# Editing a minibinder against a yeast ADF-H domain

The target was an ADF-H domain-containing protein from the yeast family Pichiaceae, possibly one domain of a longer chain.

Target sequence: MEAQIYNIDSNTYEIKFEESEYPIDSINSLIEELPDNSPRFIILSYPFESKDGRKVNPLIFIYWRPSTSKQDNKMLFAGCLDLFKDQVSASKFIEIVDEEEFEDLVDQIMQ

Starting minibinder, 65 residues: GSELLKEIKEALRNGDYDEAVELLREYLSQVKDPFQVKILIYMVENYPDDPTIIKRIIKVLERMQ

This is the structural model for those sequences.
């Protein structure tokens, strides 16, 4: 799996790719890169083998929106959501508001 | 270009937000990377009553010259 994390600069209104110090190659490493109190847009490539033996690699758009985020950041990211969806050809869109919701993520991807 | 950006900033300073959006949509056709301009349009359309946001948008436009 691979993940890319995007932020929106609240001073310039630019969408910015956030480079990670280490590769994001697991769900746990993705969680470790996410801020506790600020939203992010995440593009996840999650290759798996379906029950019928086909290899698939869906592109998933994850909206990370922790409940402790500042209102101004929530407003900014919520407004950019449709713009970002139009730029990305993701097969699924998933909103996550706390770390525990990642426990269900793989099941949602494989549906 | 630069004349259109000047008109957009003036409309925002005067509180003419509908005009500012129309001018921003015109400016959108002139830029190579339209995503930032689309964000500005969204912010003006949805938060015209927030002077902090409007001032910030004007500062962003000043850097685009």
């Amino acid at each position: 799996m691979e993940a890319q994390i995007y932020n929106i600069d609240s001073n310039t209104y630019e969408i910015k790719f956030e480079e990670s110090e280490y590769p994001i190659d697991s769900i746990n490493s993705l969680i470790e890169e996410l801020p506790d109190n600020s939203p992010r847009f995440i593009i996840l490539s999650y290759p798996f083998e379906s029950k019928d033996g086909r290899k698939v690699n869906p592109l998933i758009f994850i909206y990370w929106r922790p409940s402790t985020s500042k209102q101004d950041n929530k407003m900014l990211f919520a407004g950019c959501l449709d713009l970002f969806k139009d730029q990305v050809s993701a097969s699924k869109f998933i909103e996550i508001v706390d770390e525990e919701e990642f426990e269900d993520l793989v099941d949602q991807i494989m549906q | 270009g630069s004349e259109l950006l000047k008109e957009i900033k003036e409309a925002l300073r005067n509180g003419d937000y509908d005009e500012a959006v129309e001018l921003l949509r015109e400016y959108l056709s002139q830029v190579k990377d339209p995503f930032q301009v689309k964000i500005l349009i969204y912010m003006v359309e949805n938060y015209p009553d927030d002077p902090t946001i409007i001032k910030r948008i004007i500062k962003v436009l000043e850097r685009m010259q």

The target site had two parts. A stretch of strand and loop from Ile8 to Ile15 offered backbone groups for hydrogen bonding and the ring of Tyr13. Beside it lay a helical surface from Met75 to Gln87, mixing nonpolar residues such as Leu76 and Leu83 with polar ones such as Asp82. The binder faced this site with its third and fourth helices.

Each round edited the current lead, meaning the best binder so far. All structures and outcomes here were computed, and none was measured in an assay.

## Round 1: p.Ile57Tyr

Binder Ile57, on helix 4, rested against target Tyr13 and was replaced with tyrosine. Predicted binding was greatly reduced. The variant could not be placed reliably on the target, but the larger ring may have had too little room beside Tyr13.

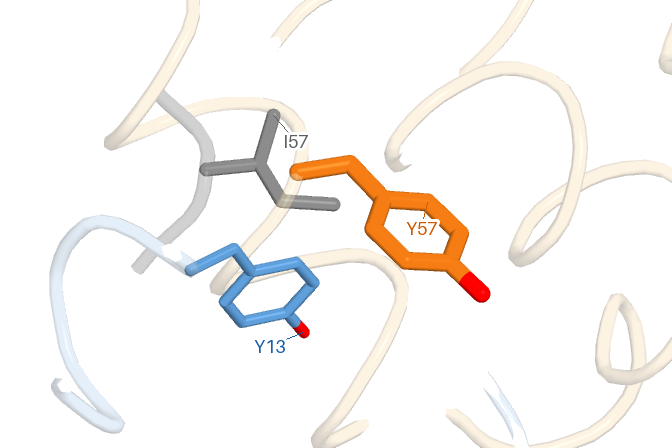
The p.Ile57Tyr edit beside target Tyr13, with the old side chain in gray, the new one in orange and the target in blue. Throughout, dashed lines are the polar contacts of just the one model drawn; only those that persist from model to model count as bonds in the text.

## Round 2: p.Lys38Met

On helix 3, binder Lys38 lay against target Leu83. Swapping it for methionine put the design behind in the prediction, with no dependable bound structure. Methionine keeps a long, flexible chain, so the lost positive charge may have mattered against this acidic target.

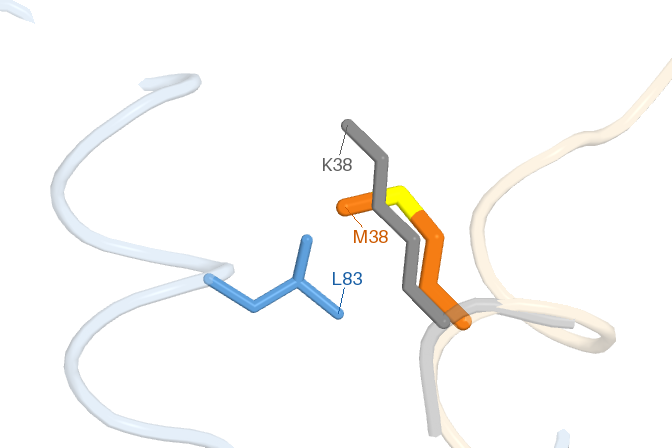
The p.Lys38Met edit next to target Leu83.

## Round 3: p.Glu19Arg, p.Lys38Met, p.Lys55Asp

The same edit beside target Leu83 came with charge reversals at binder Glu19 (helix 2) and Lys55 (helix 4), neither in steady contact with the target. The combination was predicted to be deleterious, and its placement was uncertain. The added edits did not rescue p.Lys38Met.

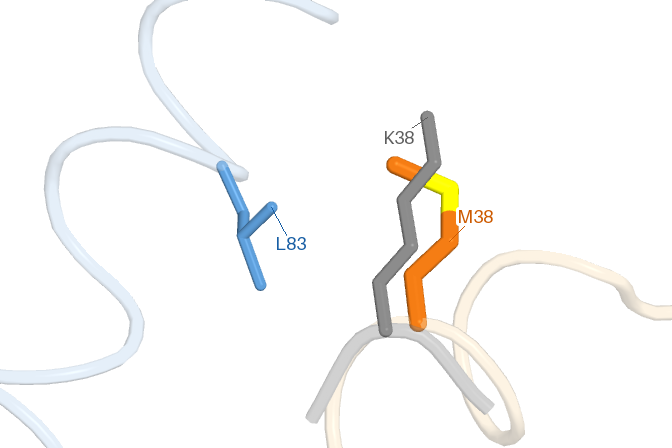
The p.Lys38Met edit from this set, with target Leu83.

## Round 4: p.Tyr42Arg

Binder Tyr42, which sat on helix 3 over target Gly79, became arginine. The design came out far ahead in the prediction and became the current lead.

Arg42 formed a salt bridge with target Asp82 and leaned on Leu83. Arginine probably suited this spot because its hydrocarbon stem can cover a nonpolar residue while its charged tip reaches an acid. Binder Met43 also gained contact with target Leu76, and binder Asn46 and Tyr47 hydrogen-bonded to the target backbone at Gly79 and Met75, respectively. In exchange, target Tyr13 lost its hydrogen bond with binder Arg56 and its contact with binder Ile57.

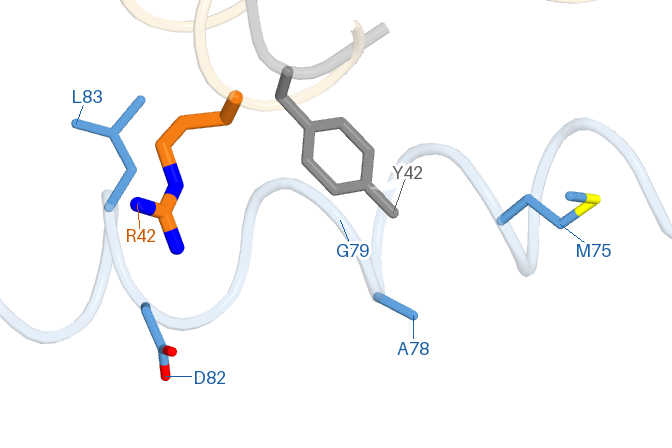
The p.Tyr42Arg edit among target Gly79, Asp82 and Leu83.

## Round 5: p.Asp50Leu

Leucine replaced Asp50, a binder loop residue that only grazed target Met75. This was predicted to be strongly deleterious, and no reliable complex emerged. So faint a contact did not explain the loss, though aspartate may have helped shape the loop.

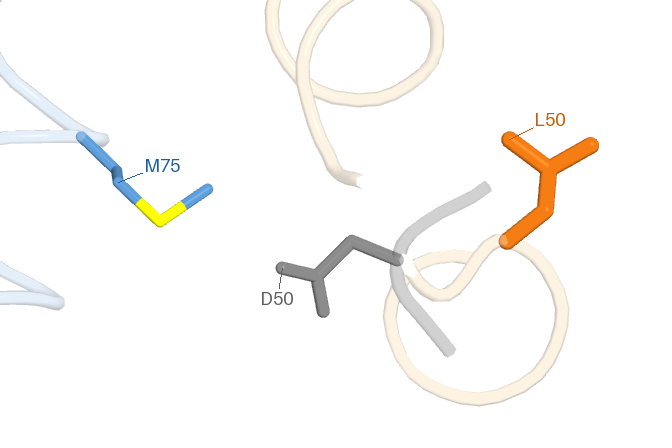
The p.Asp50Leu edit near target Met75.

## Round 6: p.Phe35Met, p.Leu40Ile, p.Arg56Lys

On helix 3, binder Phe35 covered target Ile15, Leu83, Phe84 and Gln87, and binder Leu40 met target Tyr13. On helix 4, binder Arg56 lay along target Asn11 and Tyr13. With all three edited, predicted binding improved, and this became the current lead.

Met35 kept the old contacts except Gln87, while Ile40 only brushed Tyr13. Lys56 stayed against Tyr13 and hydrogen-bonded to the backbone of target Ser10, as arginine had in the starting design. Flexible methionine may have fitted the nonpolar patch more easily, but no single edit could be credited.

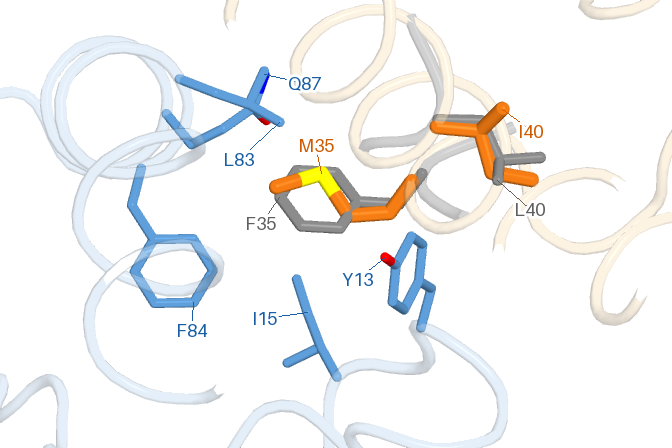
The p.Phe35Met and p.Leu40Ile edits with target Tyr13, Ile15, Leu83, Phe84 and Gln87.

## Round 7: p.Met35Leu, p.Asn46Asp, p.Asp50Glu

Binder Met35 touched target Ile15, Leu83 and Phe84. The binder's Asn46, on helix 3, bonded to the backbone of target Gly79, and its Asp50 skimmed target Met75. The edited design came out behind in the prediction.

Leu35 touched target Ile15 and Gln87, and Glu50 settled against Met75. Asp46 lost the bond to Gly79, as did binder Tyr47. Unlike asparagine, aspartate has no side-chain donor for a backbone carbonyl. That may have outweighed gains elsewhere, including a renewed salt bridge from binder Arg42 to target Asp82, although the edits were not separated.

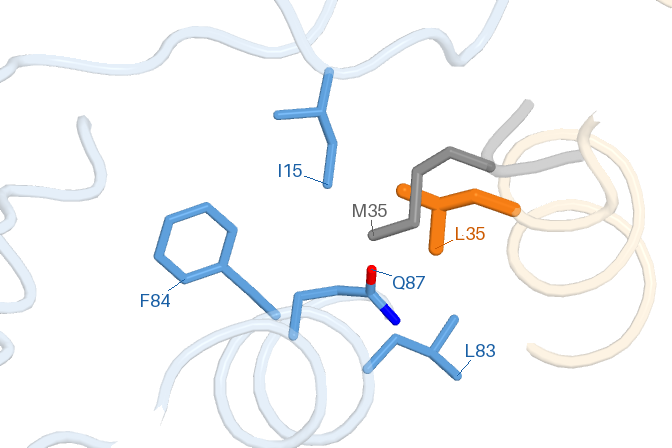
The p.Met35Leu edit facing target Ile15, Leu83, Phe84 and Gln87.

## Round 8: p.Gly1Ser

The binder's first residue, a glycine with no lasting target contact, became serine. Predicted binding was essentially unchanged, and the edit was not kept. Binder Ile39 picked up a contact with target Phe84, but Ser1 stayed off the interface, which probably explained the indifference.

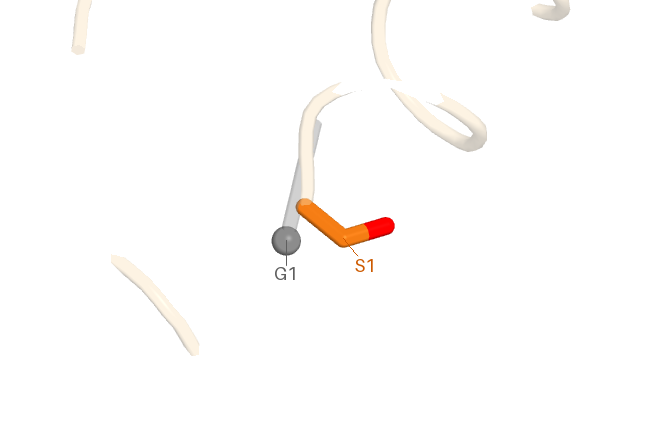
The p.Gly1Ser edit, with no target residue close enough to draw.

## Round 9: p.Met35Thr

Threonine replaced binder Met35 against target Ile15, Leu83 and Phe84. The edit was predicted to be about neutral, so the current lead stood. Thr35 held Ile15 and Phe84 but lost Leu83. Meanwhile, binder Ile39 reached Phe84 and binder Lys56 hydrogen-bonded to target Asn11, perhaps compensating for the shorter side chain.

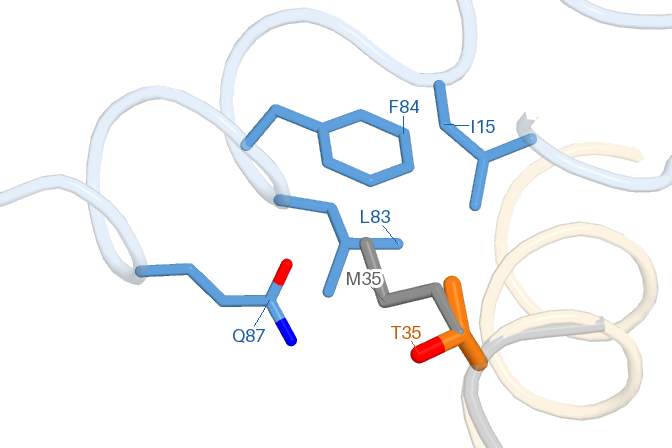
The p.Met35Thr edit with target Ile15, Leu83, Phe84 and Gln87.

## Round 10: p.Arg42Tyr, p.Ile53Thr, p.Lys56Glu

In the current lead, Arg42 leaned on target Leu83, Ile53 (helix 4) on target Met75, and Lys56 on target Tyr13 while bonding to Ser10. Editing all three sharply reduced predicted binding and left no trustworthy pose. Undoing round 4 and adding negative charge near an acidic target were plausible causes, as was losing nonpolar surface at position 53.

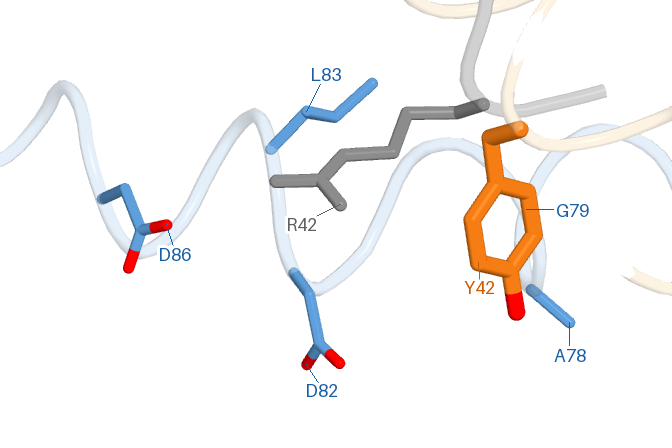
The p.Arg42Tyr edit near target Gly79, Asp82, Leu83 and Asp86.

## Round 11: p.Ile40Val, p.Asp50Asn, p.Lys56Met

Binder Ile40 and Asp50 had only glancing contacts, with target Tyr13 and Met75 respectively, whereas binder Lys56 engaged target Ser10 and Tyr13. This set fell far behind in the prediction, with no clear bound arrangement. Methionine cannot donate lysine's hydrogen bond, which may have contributed, though the other edits could also have been responsible.

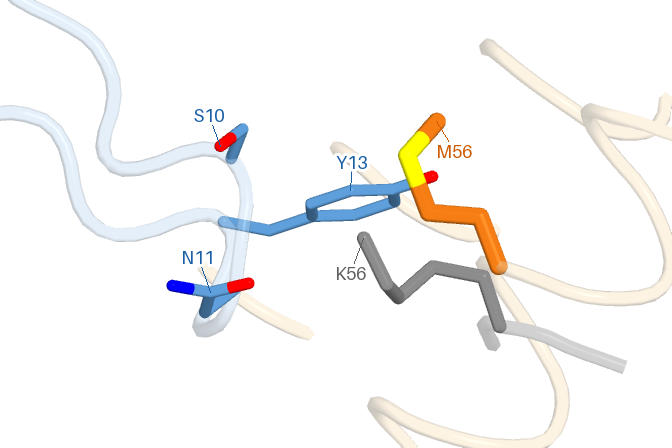
The p.Lys56Met edit beside target Ser10, Asn11 and Tyr13.

## Round 12: p.Ile39Val

Binder Ile39, on helix 3, spanned both parts of the site by touching target Tyr13, Ile15 and Cys80. Trimming it to valine was predicted to be beneficial, and the variant became the current lead.

Val39 kept the same partners, while binder Met35 lost target Phe84. The contacts did not explain the gain, but a side chain one carbon smaller may have let the helix sit more comfortably.

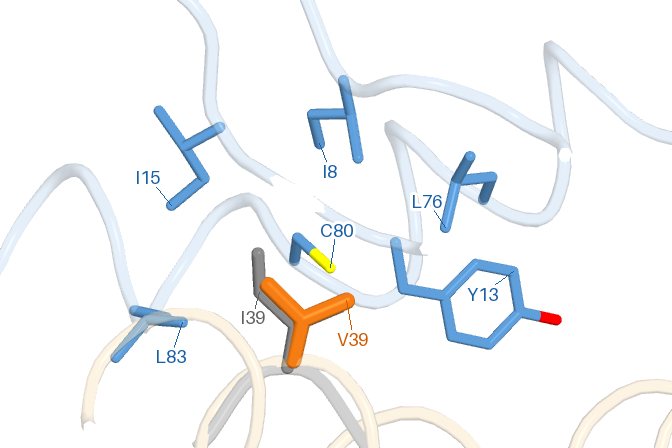
The p.Ile39Val edit among target Tyr13, Ile15, Cys80 and their neighbors.

## Round 13: p.Val39Ala, p.Met43Asn, p.Asn46Lys

Along binder helix 3, Val39 touched target Tyr13, Ile15 and Cys80, Met43 touched target Tyr13 and Leu76, and Asn46 bonded to target Gly79. Together, their replacements were predicted to be highly deleterious. The binder's position was unresolved, but stripping nonpolar surface from the center while changing a hydrogen-bonding residue probably cost too much.

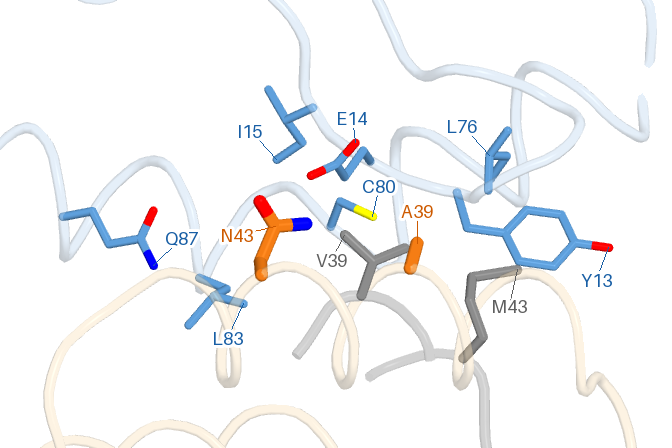
The p.Val39Ala and p.Met43Asn edits near target Tyr13, Ile15, Leu76 and Cys80.

## Round 14: p.Met35Asp

Binder Met35, now against target Ile15, Leu83 and Gln87, became aspartate. Predicted binding was greatly reduced. Asp35 hardly reached Ile15 and Gln87 and lost Leu83. Since small, polar threonine had been tolerated, the likelier problem was a negative charge against a nonpolar patch.

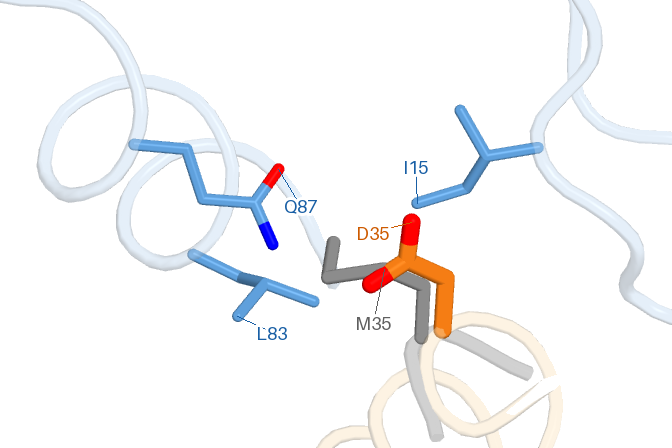
The p.Met35Asp edit facing target Ile15, Leu83 and Gln87.

## Round 15: p.Val60Ile

On helix 4, binder Val60 contacted target Thr12 and Tyr13. With isoleucine there, the design came out about level in the prediction and was not carried forward. Ile60 additionally reached target Asn11, but binder Arg63 lost its bond to that residue's backbone and binder Ile53 left target Met75. Gains and losses across the interface may have cancelled.

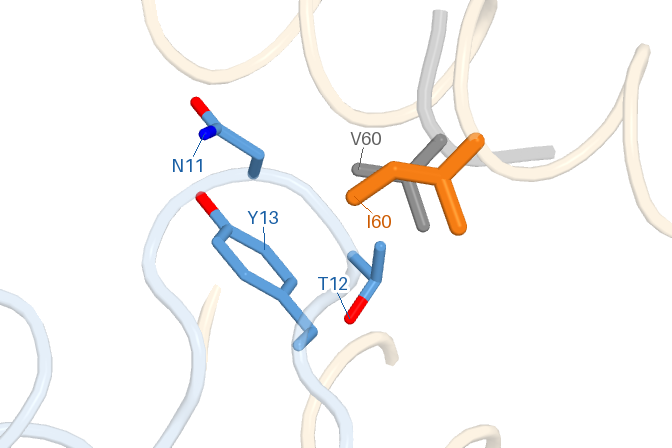
The p.Val60Ile edit alongside target Asn11, Thr12 and Tyr13.

## Round 16: p.Met35Ile, p.Lys38Met, p.Met43Leu

Binder Met35 met target Ile15, Leu83 and Gln87, binder Lys38 shared Leu83, and binder Met43 met target Tyr13 and Leu76. The edited design finished far behind in the prediction.

Ile35 lost Leu83 and binder Ile53 lost target Met75, while Met38 and Leu43 kept their partners. These modest shifts did not fully explain the drop, although p.Lys38Met had already been unfavorable alone.

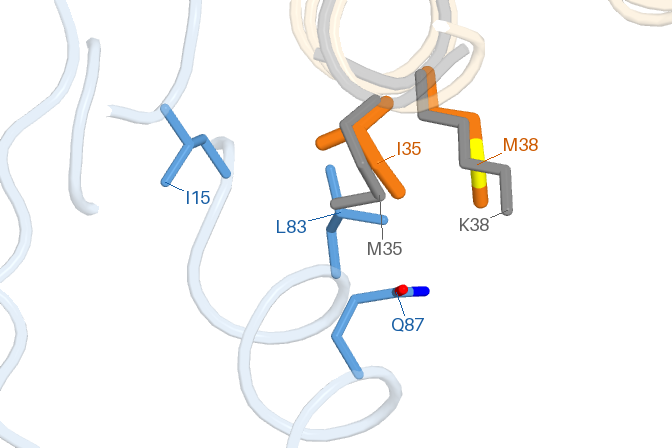
The p.Met35Ile and p.Lys38Met edits with target Ile15, Leu83 and Gln87.

## The final design

The best design came from round 12 and was far ahead of the start in predicted binding, with a confidently modelled interface. It carried p.Phe35Met, p.Ile39Val, p.Leu40Ile, p.Tyr42Arg and p.Arg56Lys.

Final sequence: GSELLKEIKEALRNGDYDEAVELLREYLSQVKDPMQVKVIIRMVENYPDDPTIIKKIIKVLERMQ

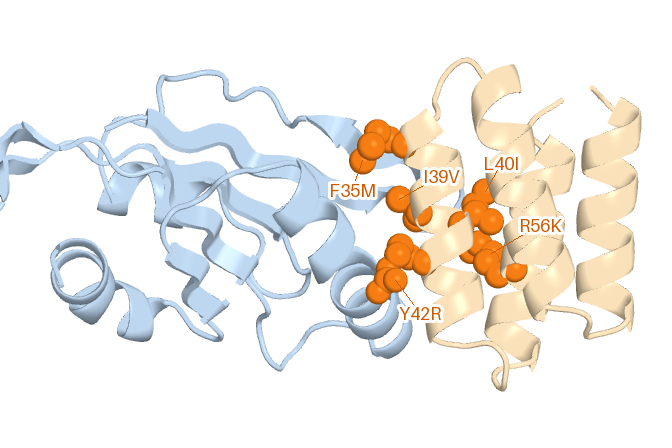
The final complex, with the target in pale blue, the binder in pale orange and the changed side chains as orange spheres.

## What this target wants from a binder

The predictions favored a nonpolar center on binder helix 3: valine at 39 against target Tyr13, Ile15 and Cys80, flanked by Met43 and an uncharged residue at 35, either methionine or threonine. The clearest gain came from arginine at 42, within reach of target Asp82 and Leu83, and lysine was preferred to methionine at 38.

Around that center, binder Gln36, Asn46, Tyr47, Lys56 and Arg63 hydrogen-bonded to the target backbone. This suggested keeping hydrogen-bonding side chains there, although none was edited alone.

The single changes to avoid were aspartate at 35, methionine at 38, leucine at 50 and tyrosine at 57. The predictions also disfavored every combination that removed the positive charge at 56 or replaced Met43 or Asn46.